Side-chain chemistry of a minibinder against a Seriola immunoglobulin domain-containing protein

This site posed a problem of mixed chemistry. Its strands and loops set arginine, lysine and aspartate side chains among nonpolar ones, while a helical stretch offered mainly leucine and isoleucine. A binder had to cover the greasy surfaces without leaving nearby polar groups short of partners. The target was an immunoglobulin domain-containing protein from the fish genus Seriola, possibly represented here by a single domain. All structures and binding outcomes below were computed, not measured.

Target sequence: YEVMLTYCLLVSIIDLSITQHHVKCPTETIQAEEGDDVTLRFDLDPRVNLVNYTLDIKRDNKIIHVYRHGKDLTDPQTERYRDRTTLIHEDLSRGIMTLQISSVQLKDSGPYRCFVPGLRAGCTTVLNVGKHEDFTTVQDILGFISFSIYHR

The starting design was a 90-residue minibinder: MSEEELEKRKEELEEEIYELAKKIKEELIEKIKLDVQAVDVSGWIEGGKIYFAVWFIYKENGKDNSIMIVLSAEEMLKRLKELYEILKSL

Predicted starting complex, target first:
């Protein structure tokens, strides 16, 4: 009920448009333990060569990783993630964004947002880092359909 | 306007939009009982104009969901201010 009201309220300020691109995120929460290296994968559909695009990945409005015009940028990166993230560049020409995060900690838990501004496409995946905690409850922001919204 | 001036303006607007979105998050939690977990903002420049994407990330029945709004900077500020005033009045 409140969720329906909230959706209607947000939609009242958004012009919906059909976009030709969306990003696919893992449907289940990614489970990890402290100290693990994890991989976040974001697939573009339809496939587009991403080498010449800007990509950013954020969590709690903090920059995890930025790729722009062939380069990974460290200056805008949140310090806690410096030297802990690797974007696999050879996947980009195939429309695949593969981000590795090394040595995860409990406070790395949460939603990670991937966004490609030039395609107005993105999605969110969730990472859970624990010490053998049993989080079998899965939630996925499945079928997040990226809406490129122009105000008319 | 130079590229440098436009980039500086984008950074100022991004901060303003983020602060406004955080206020909207608190109202959504309080007034609508929507379990908003996070807000994210991205800004970019395209064709001499500044655009933003704003994300509201929330839980619904224990499941993670998100809403993305993409607008020009001017329209984003206008619409988020309107949304904020509506939520406050509830």
């Amino acid at each position: 009920y409140e969720v329906m009201l909230t959706y209607c309220l947000l939609v009242s300020i958004i012009d919906l448009s059909i976009t030709q691109h969306h990003v696919k995120c893992p449907t289940e929460t990614i489970q990890a333990e402290e100290g693990d290296d994890v991989t976040l994968r974001f697939d573009l559909d339809p496939r587009v060569n991403l080498v010449n695009y800007t990509l950013d990945i954020k969590r709690d409005n903090k920059i995890i990783h930025v790729y722009r015009h062939g380069k990974d940028l460290t200056d805008p990166q949140t310090e806690r993630y410096r030297d802990r993230t690797t974007l696999i560049h050879e996947d980009l020409s195939r429309g695949i964004m593969t981000l590795q995060i090394s040595s995860v900690q409990l406070k790395d838990s949460g939603p990670y947002r991937c966004f490609v501004p030039g395609l107005r496409a993105g999605c969110t995946t969730v990472l859970n880092v624990g010490k053998h905690e049993d989080f079998t409850t899965v939630q996925d922001i499945l079928g997040f359909i990226s809406f490129s919204i122009y105000h008319r | 306007m130079s590229e440098e001036e436009l980039e500086k303006r984008k950074e100022e607007l991004e901060e303003e939009i983020y602060e406004l979105a955080k206020k909207i998050k608190e109202e959504l939690i309080e007034k609508i009982k929507l379990d908003v977990q996070a807000v994210d903002v991205s800004g970019w420049i395209e064709g001499g104009k500044i655009y933003f994407a704003v994300w509201f990330i929330y839980k619904e029945n224990g499941k993670d969901n998100s809403i993305m709004i993409v607008l020009s900077a001017e329209e984003m500020l206008k619409r988020l201010k309107e949304l904020y005033e509506i939520l406050k009045s509830l």

The binder met the target with three strands and two helices. At each step, a script substituted one binder residue in the incumbent, the best design up to that point, and the variant was compared with it.

The first step was Ala38Gln, in the binder's first strand, where alanine had made no consistent contact with the target. Predicted binding after the substitution was better than that of the starting design, and the variant became the incumbent. Glutamine lay against target Arg59, Asp60 and Pro111 and hydrogen-bonded to the backbone of the latter two. Its length and amide group probably let it reach polar partners that a methyl group could not.

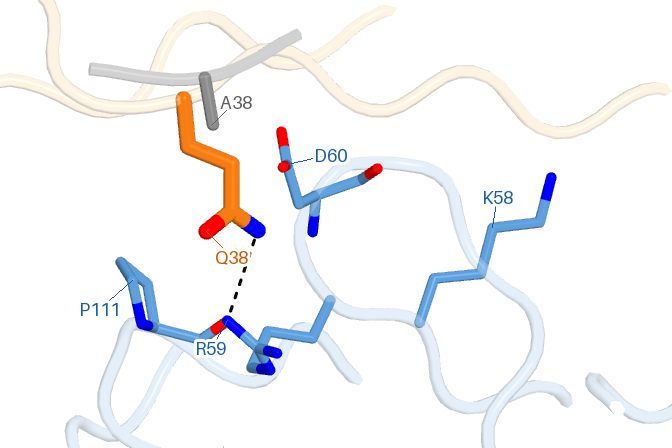
Ala38Gln near target Lys58, Arg59, Asp60 and Pro111, with the old side chain in gray, the new one in orange and target residues in blue. In every panel, a dashed line is a polar contact in that particular model; a bond that most other predictions lack is treated as absent in the text.

Val70Arg replaced a third-strand valine that rested against target Arg120. Modeling suggested that the binder lost much of its affinity, and the incumbent was kept. The variant could not be placed reliably on the target. A long, charged side chain may have been a poor substitute for a compact nonpolar one that favors strand geometry.

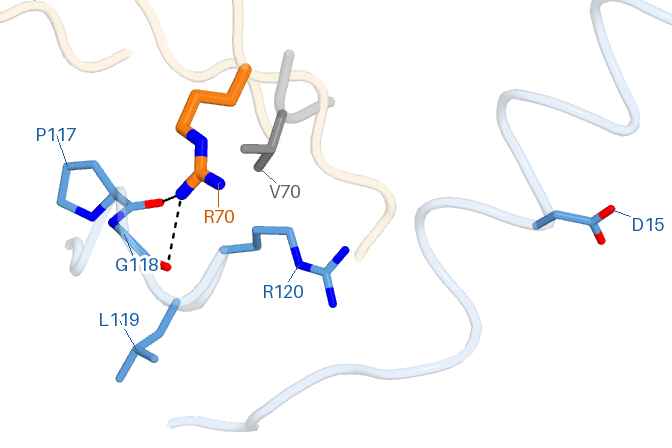
Val70Arg with target Pro117, Leu119 and Arg120.

Glu14Tyr changed a first-helix glutamate that formed a salt bridge with target Lys58. Against the target, the variant was predicted to perform far worse than the incumbent. Tyrosine hydrogen-bonded to target Asn61 instead, but this neutral contact apparently did not make up for the lost charge pair.

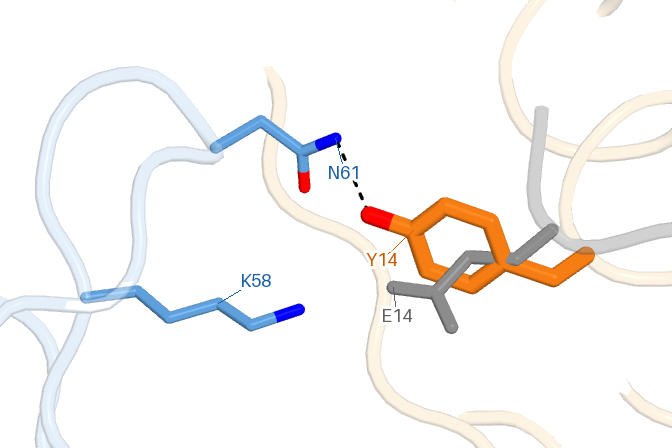
Glu14Tyr with target Lys58 and Asn61.

Tyr58Leu altered a position in the binder's second strand that had no persistent target contact. Computed binding was worse than that of the incumbent. Leucine did not engage the target either, so the contacts did not explain the loss.

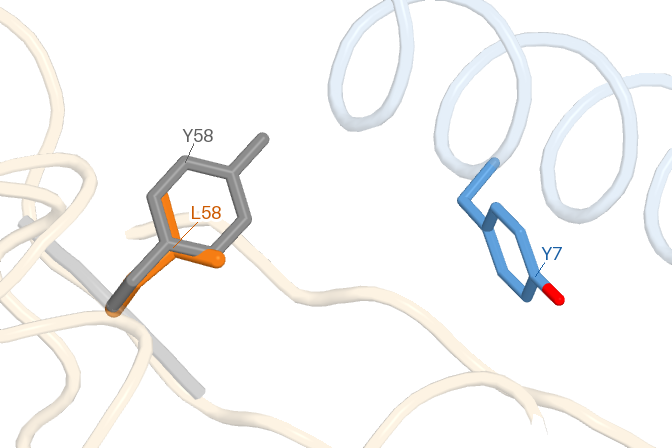
Tyr58Leu with target Tyr7.

Trp55Pro replaced a second-strand tryptophan that covered target Arg113 and Phe115. The modeling indicated a large loss of affinity, and it yielded no trustworthy arrangement of the complex. Proline lacks both an aromatic ring and a backbone NH, so it probably removed the packing surface and disturbed the binder's sheet as well.

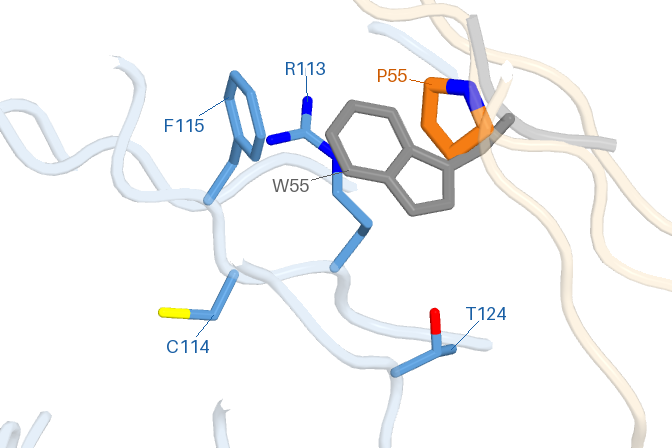
Trp55Pro, overlaid on the earlier design's pose, with target Arg113, Phe115 and Thr124.

Gln38Asn shortened the glutamine that touched target Arg59, Asp60 and Pro111. The variant was expected to perform far worse than the incumbent. Asparagine retained only its packing against Pro111, without the hydrogen bonds, and binder Asp40 also lost its bond to the backbone of target Asp60. An amide alone was seemingly not enough, and it needed glutamine's extra methylene to reach its partners.

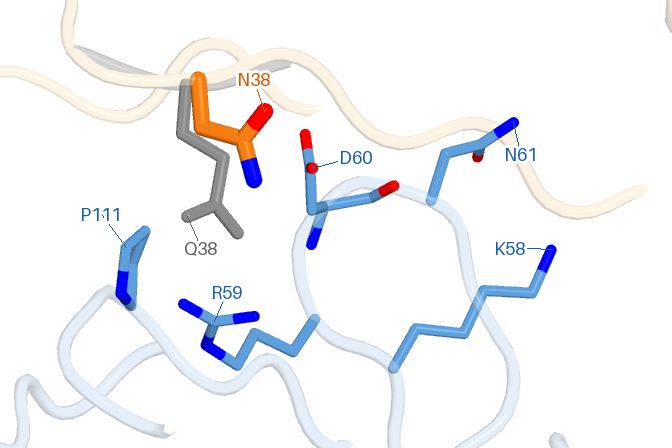
Gln38Asn with target Arg59, Asp60, Asn61 and Pro111.

Arg79Tyr was made in the binder's second helix, where arginine leaned on target Ile13. Predicted binding was on par with that of the incumbent, which stayed in place. Tyrosine only grazed Ile13, while binder Ile57 picked up a contact with target Arg113. The arginine's charge appeared to contribute little on this nonpolar surface.

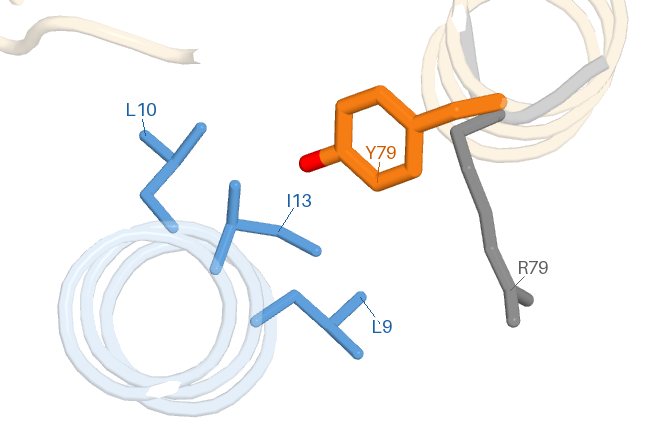
Arg79Tyr with target Leu9, Leu10 and Ile13.

Trp55Phe returned to the tryptophan lying over target Arg113 and Phe115. Modeling suggested that the binder gained affinity, and this variant became the incumbent, carrying Gln38 and Phe55 forward. Phenylalanine kept both contacts and added target Gly122. Elsewhere, binder Met68 met target His21, binder Leu71 met target Ser17, and binder Arg79 met target Leu16. The smaller ring may have preserved the aromatic packing while letting the two surfaces settle closer together.

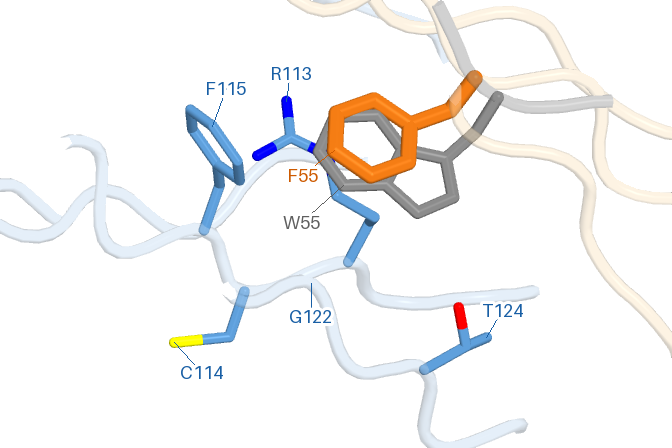
Trp55Phe with target Arg113, Phe115, Gly122 and Thr124.

Leu87Ile exchanged a second-helix leucine that had no regular contact with the target. In the prediction, the variant performed on par with the incumbent and was not adopted. Isoleucine reached target Thr6, but this contact at the rim seemed to add little.

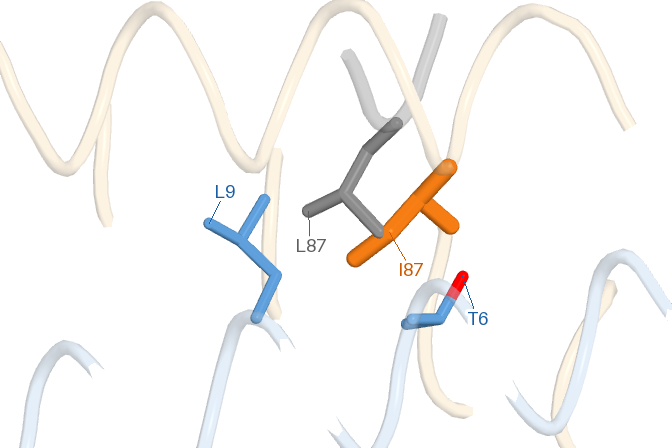
Leu87Ile with target Thr6 and Leu9.

Val70Glu replaced a valine that, in the current incumbent, nestled against target Ile18, Thr19 and Arg120, with backbone hydrogen bonds to target Ser17 and Ile18. Modeled binding was far worse than that of the incumbent. No dependable binding position emerged, even though glutamate could in principle have paired with Arg120. Since both charges had fared badly here, the likelier need was for a compact nonpolar side chain beside those backbone bonds.

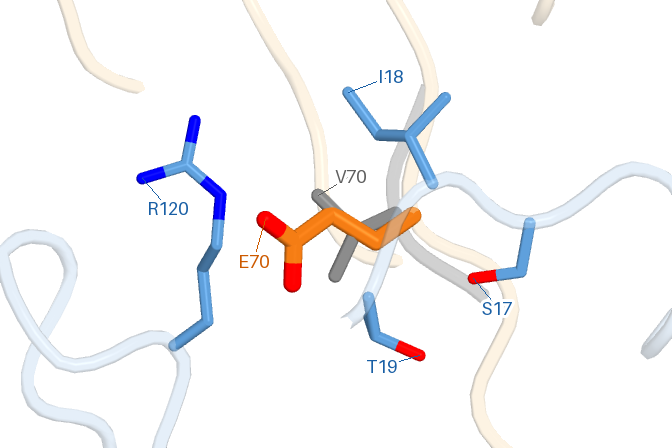
Val70Glu, overlaid on the earlier design's pose, with target Ser17, Ile18, Thr19 and Arg120.

Ile67Leu changed a third-strand isoleucine that just brushed target Leu10. The calculations suggested that the binder retained its affinity, and the incumbent stood. Leucine rested on target Ile14, while binder Met68 lost touch with target His21. Either isomer appeared adequate for this nonpolar surface.

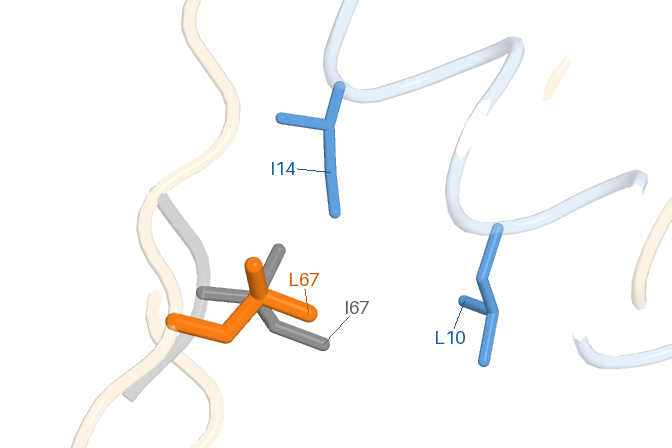
Ile67Leu with target Leu10 and Ile14.

Asp40Phe replaced a first-strand aspartate that hydrogen-bonded to the backbone of target Asp60 and Asn61 and formed a salt bridge with target Arg113. The variant was predicted to perform far worse than the incumbent. The ring touched target Lys58, Arg59, Asn61, Pro111 and Arg113 but could make none of the polar bonds, and binder Gln38 lost its hold on target Arg59 and Asp60. Broader contact probably could not repay the cost of covering polar groups without satisfying them.

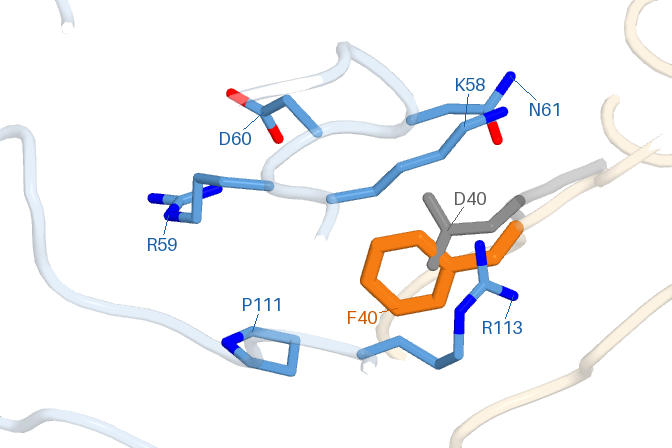
Asp40Phe with target Lys58, Arg59, Asp60, Asn61, Pro111 and Arg113.

Asp40Gly removed the same side chain, which had linked the target's Asp60–Asn61 loop to its Arg113. Computed binding was far worse than that of the incumbent. Glycine hardly reached Asn61 and Arg113. Binder Gln38 lost its packing against target Arg59 and Asp60 and its bond to the backbone of target Pro111, although binder Met68 gained target Ala121 and Gly122. This suggested that the aspartate's own bonds mattered, beyond simply avoiding bulk.

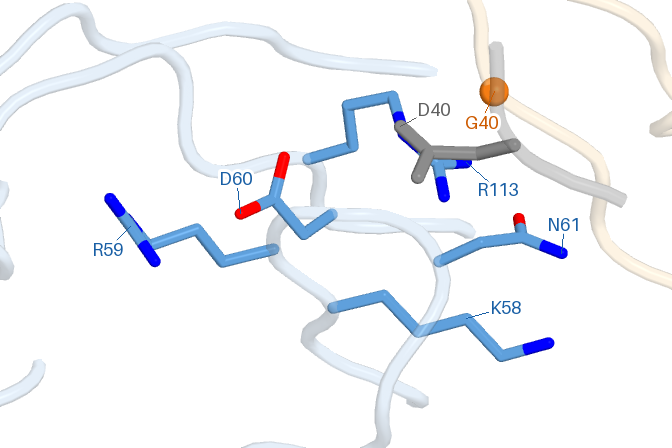
Asp40Gly with target Arg59, Asp60, Asn61 and Arg113.

Val70Tyr put an aromatic ring in place of the valine that lay along target Ser17, Ile18 and Thr19 and touched target Arg120. Modeling suggested that the binder lost affinity, though less severely than with the charged replacements. Tyrosine packed against Arg120 and hydrogen-bonded to it, but the contacts with the Ser17–Thr19 loop disappeared, and binder Leu71 came away from target Leu16 and Ser17. The larger side chain probably held the strand off that loop.

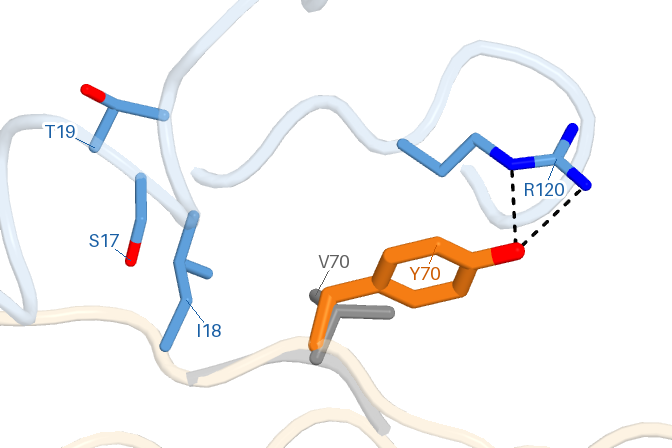
Val70Tyr with target Ser17, Ile18, Thr19 and Arg120.

Arg79Met replaced the second-helix arginine, which by then rested on target Leu16. The variant was expected to perform on par with the incumbent and was not carried forward. Methionine made no lasting target contact. The backbone bond to target Ser17 passed from binder Val70 to Met68, and Val70 bonded to target Gln20 instead. Binder Leu71 left target Leu16 and Ser17, while binder Leu90 reached target Thr6. These shifts may have offset one another, and position 79 again appeared tolerant.

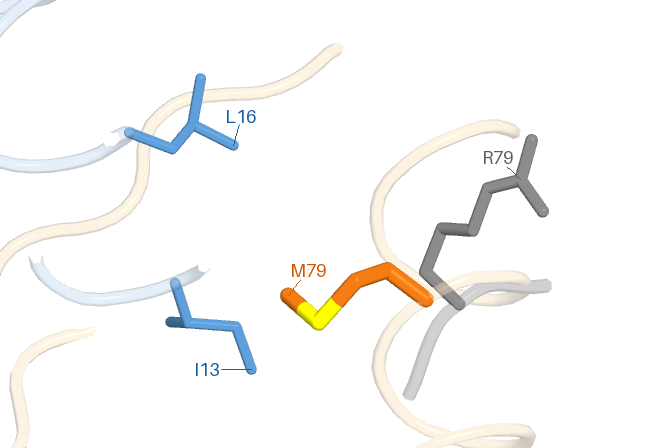
Arg79Met with target Ile13 and Leu16.

Ala53Met enlarged a second-strand alanine that sat against target Phe115. Predicted binding was far worse than that of the incumbent. Methionine kept Phe115 and extended to target Arg120 and Ala121, but binder Ser42 lost its hydrogen bond to target Asp56, and binder Gln38 lost its contact with target Arg59 and its bond to the backbone of target Asp60. The added bulk likely acted as a wedge, disturbing polar contacts farther along the sheet.

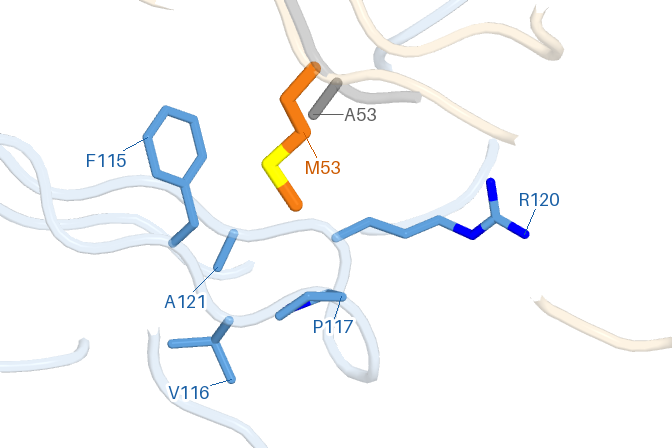
Ala53Met with target Phe115, Arg120 and Ala121.

Leu90Ala trimmed the binder's C-terminal residue, which had no stable contact with the target. The modeling indicated that the binder retained its affinity, and the incumbent was unchanged. Alanine also stayed clear of the target, and binder Leu71 lost its contact with target Ser17. The terminal side chain seemed to matter little.

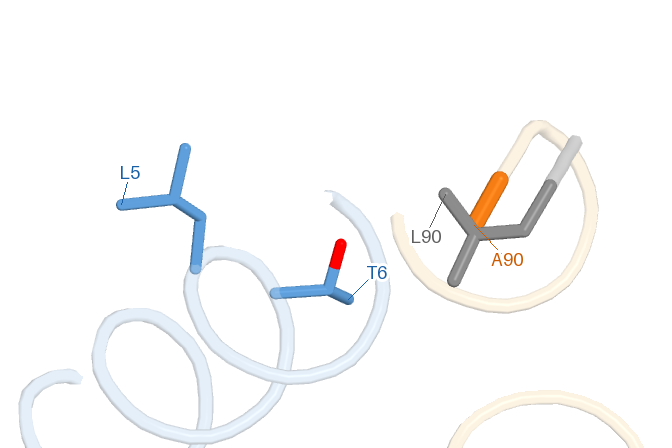
Leu90Ala with target Leu5 and Thr6.

Asp40Glu lengthened the aspartate that bonded to the backbone of target Asp60 and Asn61 and paired with target Arg113. Against the target, the variant was predicted to perform far worse than the incumbent. Glutamate kept the backbone bonds and touched target Lys58, Arg59, Asp60 and Arg113, but the salt bridge was gone, and binder Leu71 lost target Ser17. Negative charge was apparently insufficient unless held at aspartate's length, where it could serve the loop and the arginine at once.

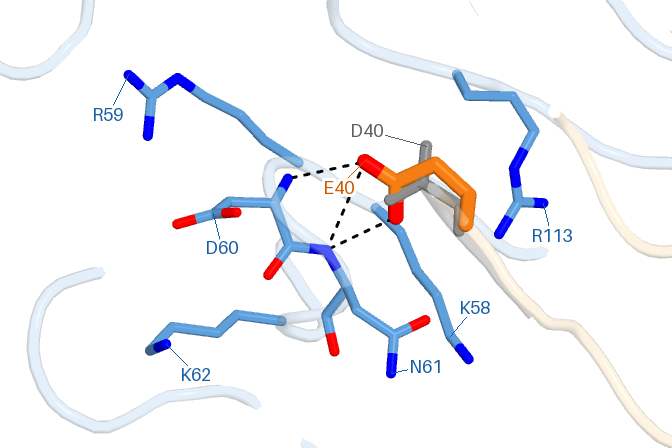
Asp40Glu with target Lys58, Arg59, Asp60, Asn61 and Arg113.

The best design overall carried Ala38Gln and Trp55Phe. It was predicted to bind far better than the starting design, and its interface was modeled with confidence.

Final sequence: MSEEELEKRKEELEEEIYELAKKIKEELIEKIKLDVQQVDVSGWIEGGKIYFAVFFIYKENGKDNSIMIVLSAEEMLKRLKELYEILKSL

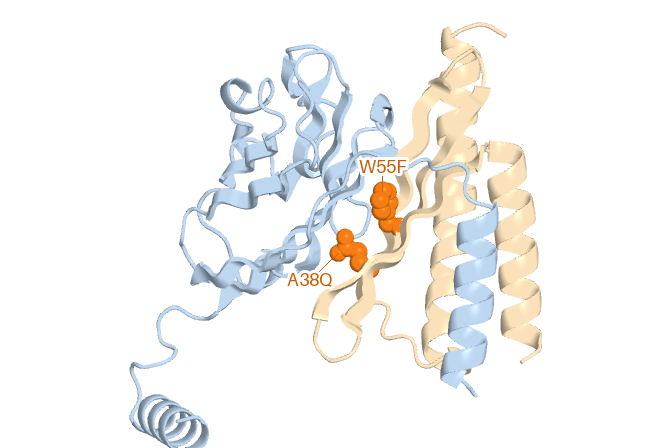
The whole final complex, with the target in pale blue, the binder in pale orange and the side chains that differ from the start as orange spheres.

Around the target's Lys58–Asn61 stretch, Pro111 and Arg113, the predictions favored polar side chains of precise length. These were glutamine at binder position 38 to reach the target backbone, aspartate at 40 to join that backbone to Arg113, and glutamate at 14 to pair with Lys58. Over target Phe115, they favored a modest aromatic ring at 55, with phenylalanine ahead of tryptophan, and a small residue at 53. At 70, they favored compact valine, which allowed backbone bonding to the target's Ser17–Ile18 segment. Binder Ser42, Trp44 and Glu46 also engaged the target's strands in the model but were never varied.

The predictions argued against shortening Gln38, resizing or neutralizing Asp40, replacing Glu14 with tyrosine, enlarging Ala53, putting proline at 55, or adding charge or bulk at 70. They also preferred tyrosine to leucine at binder position 58, for no visible reason. Positions 67, 79, 87 and 90 tolerated the substitutions tried without a predicted gain. Extra contact was generally not favored when it came at the expense of existing salt bridges or hydrogen bonds.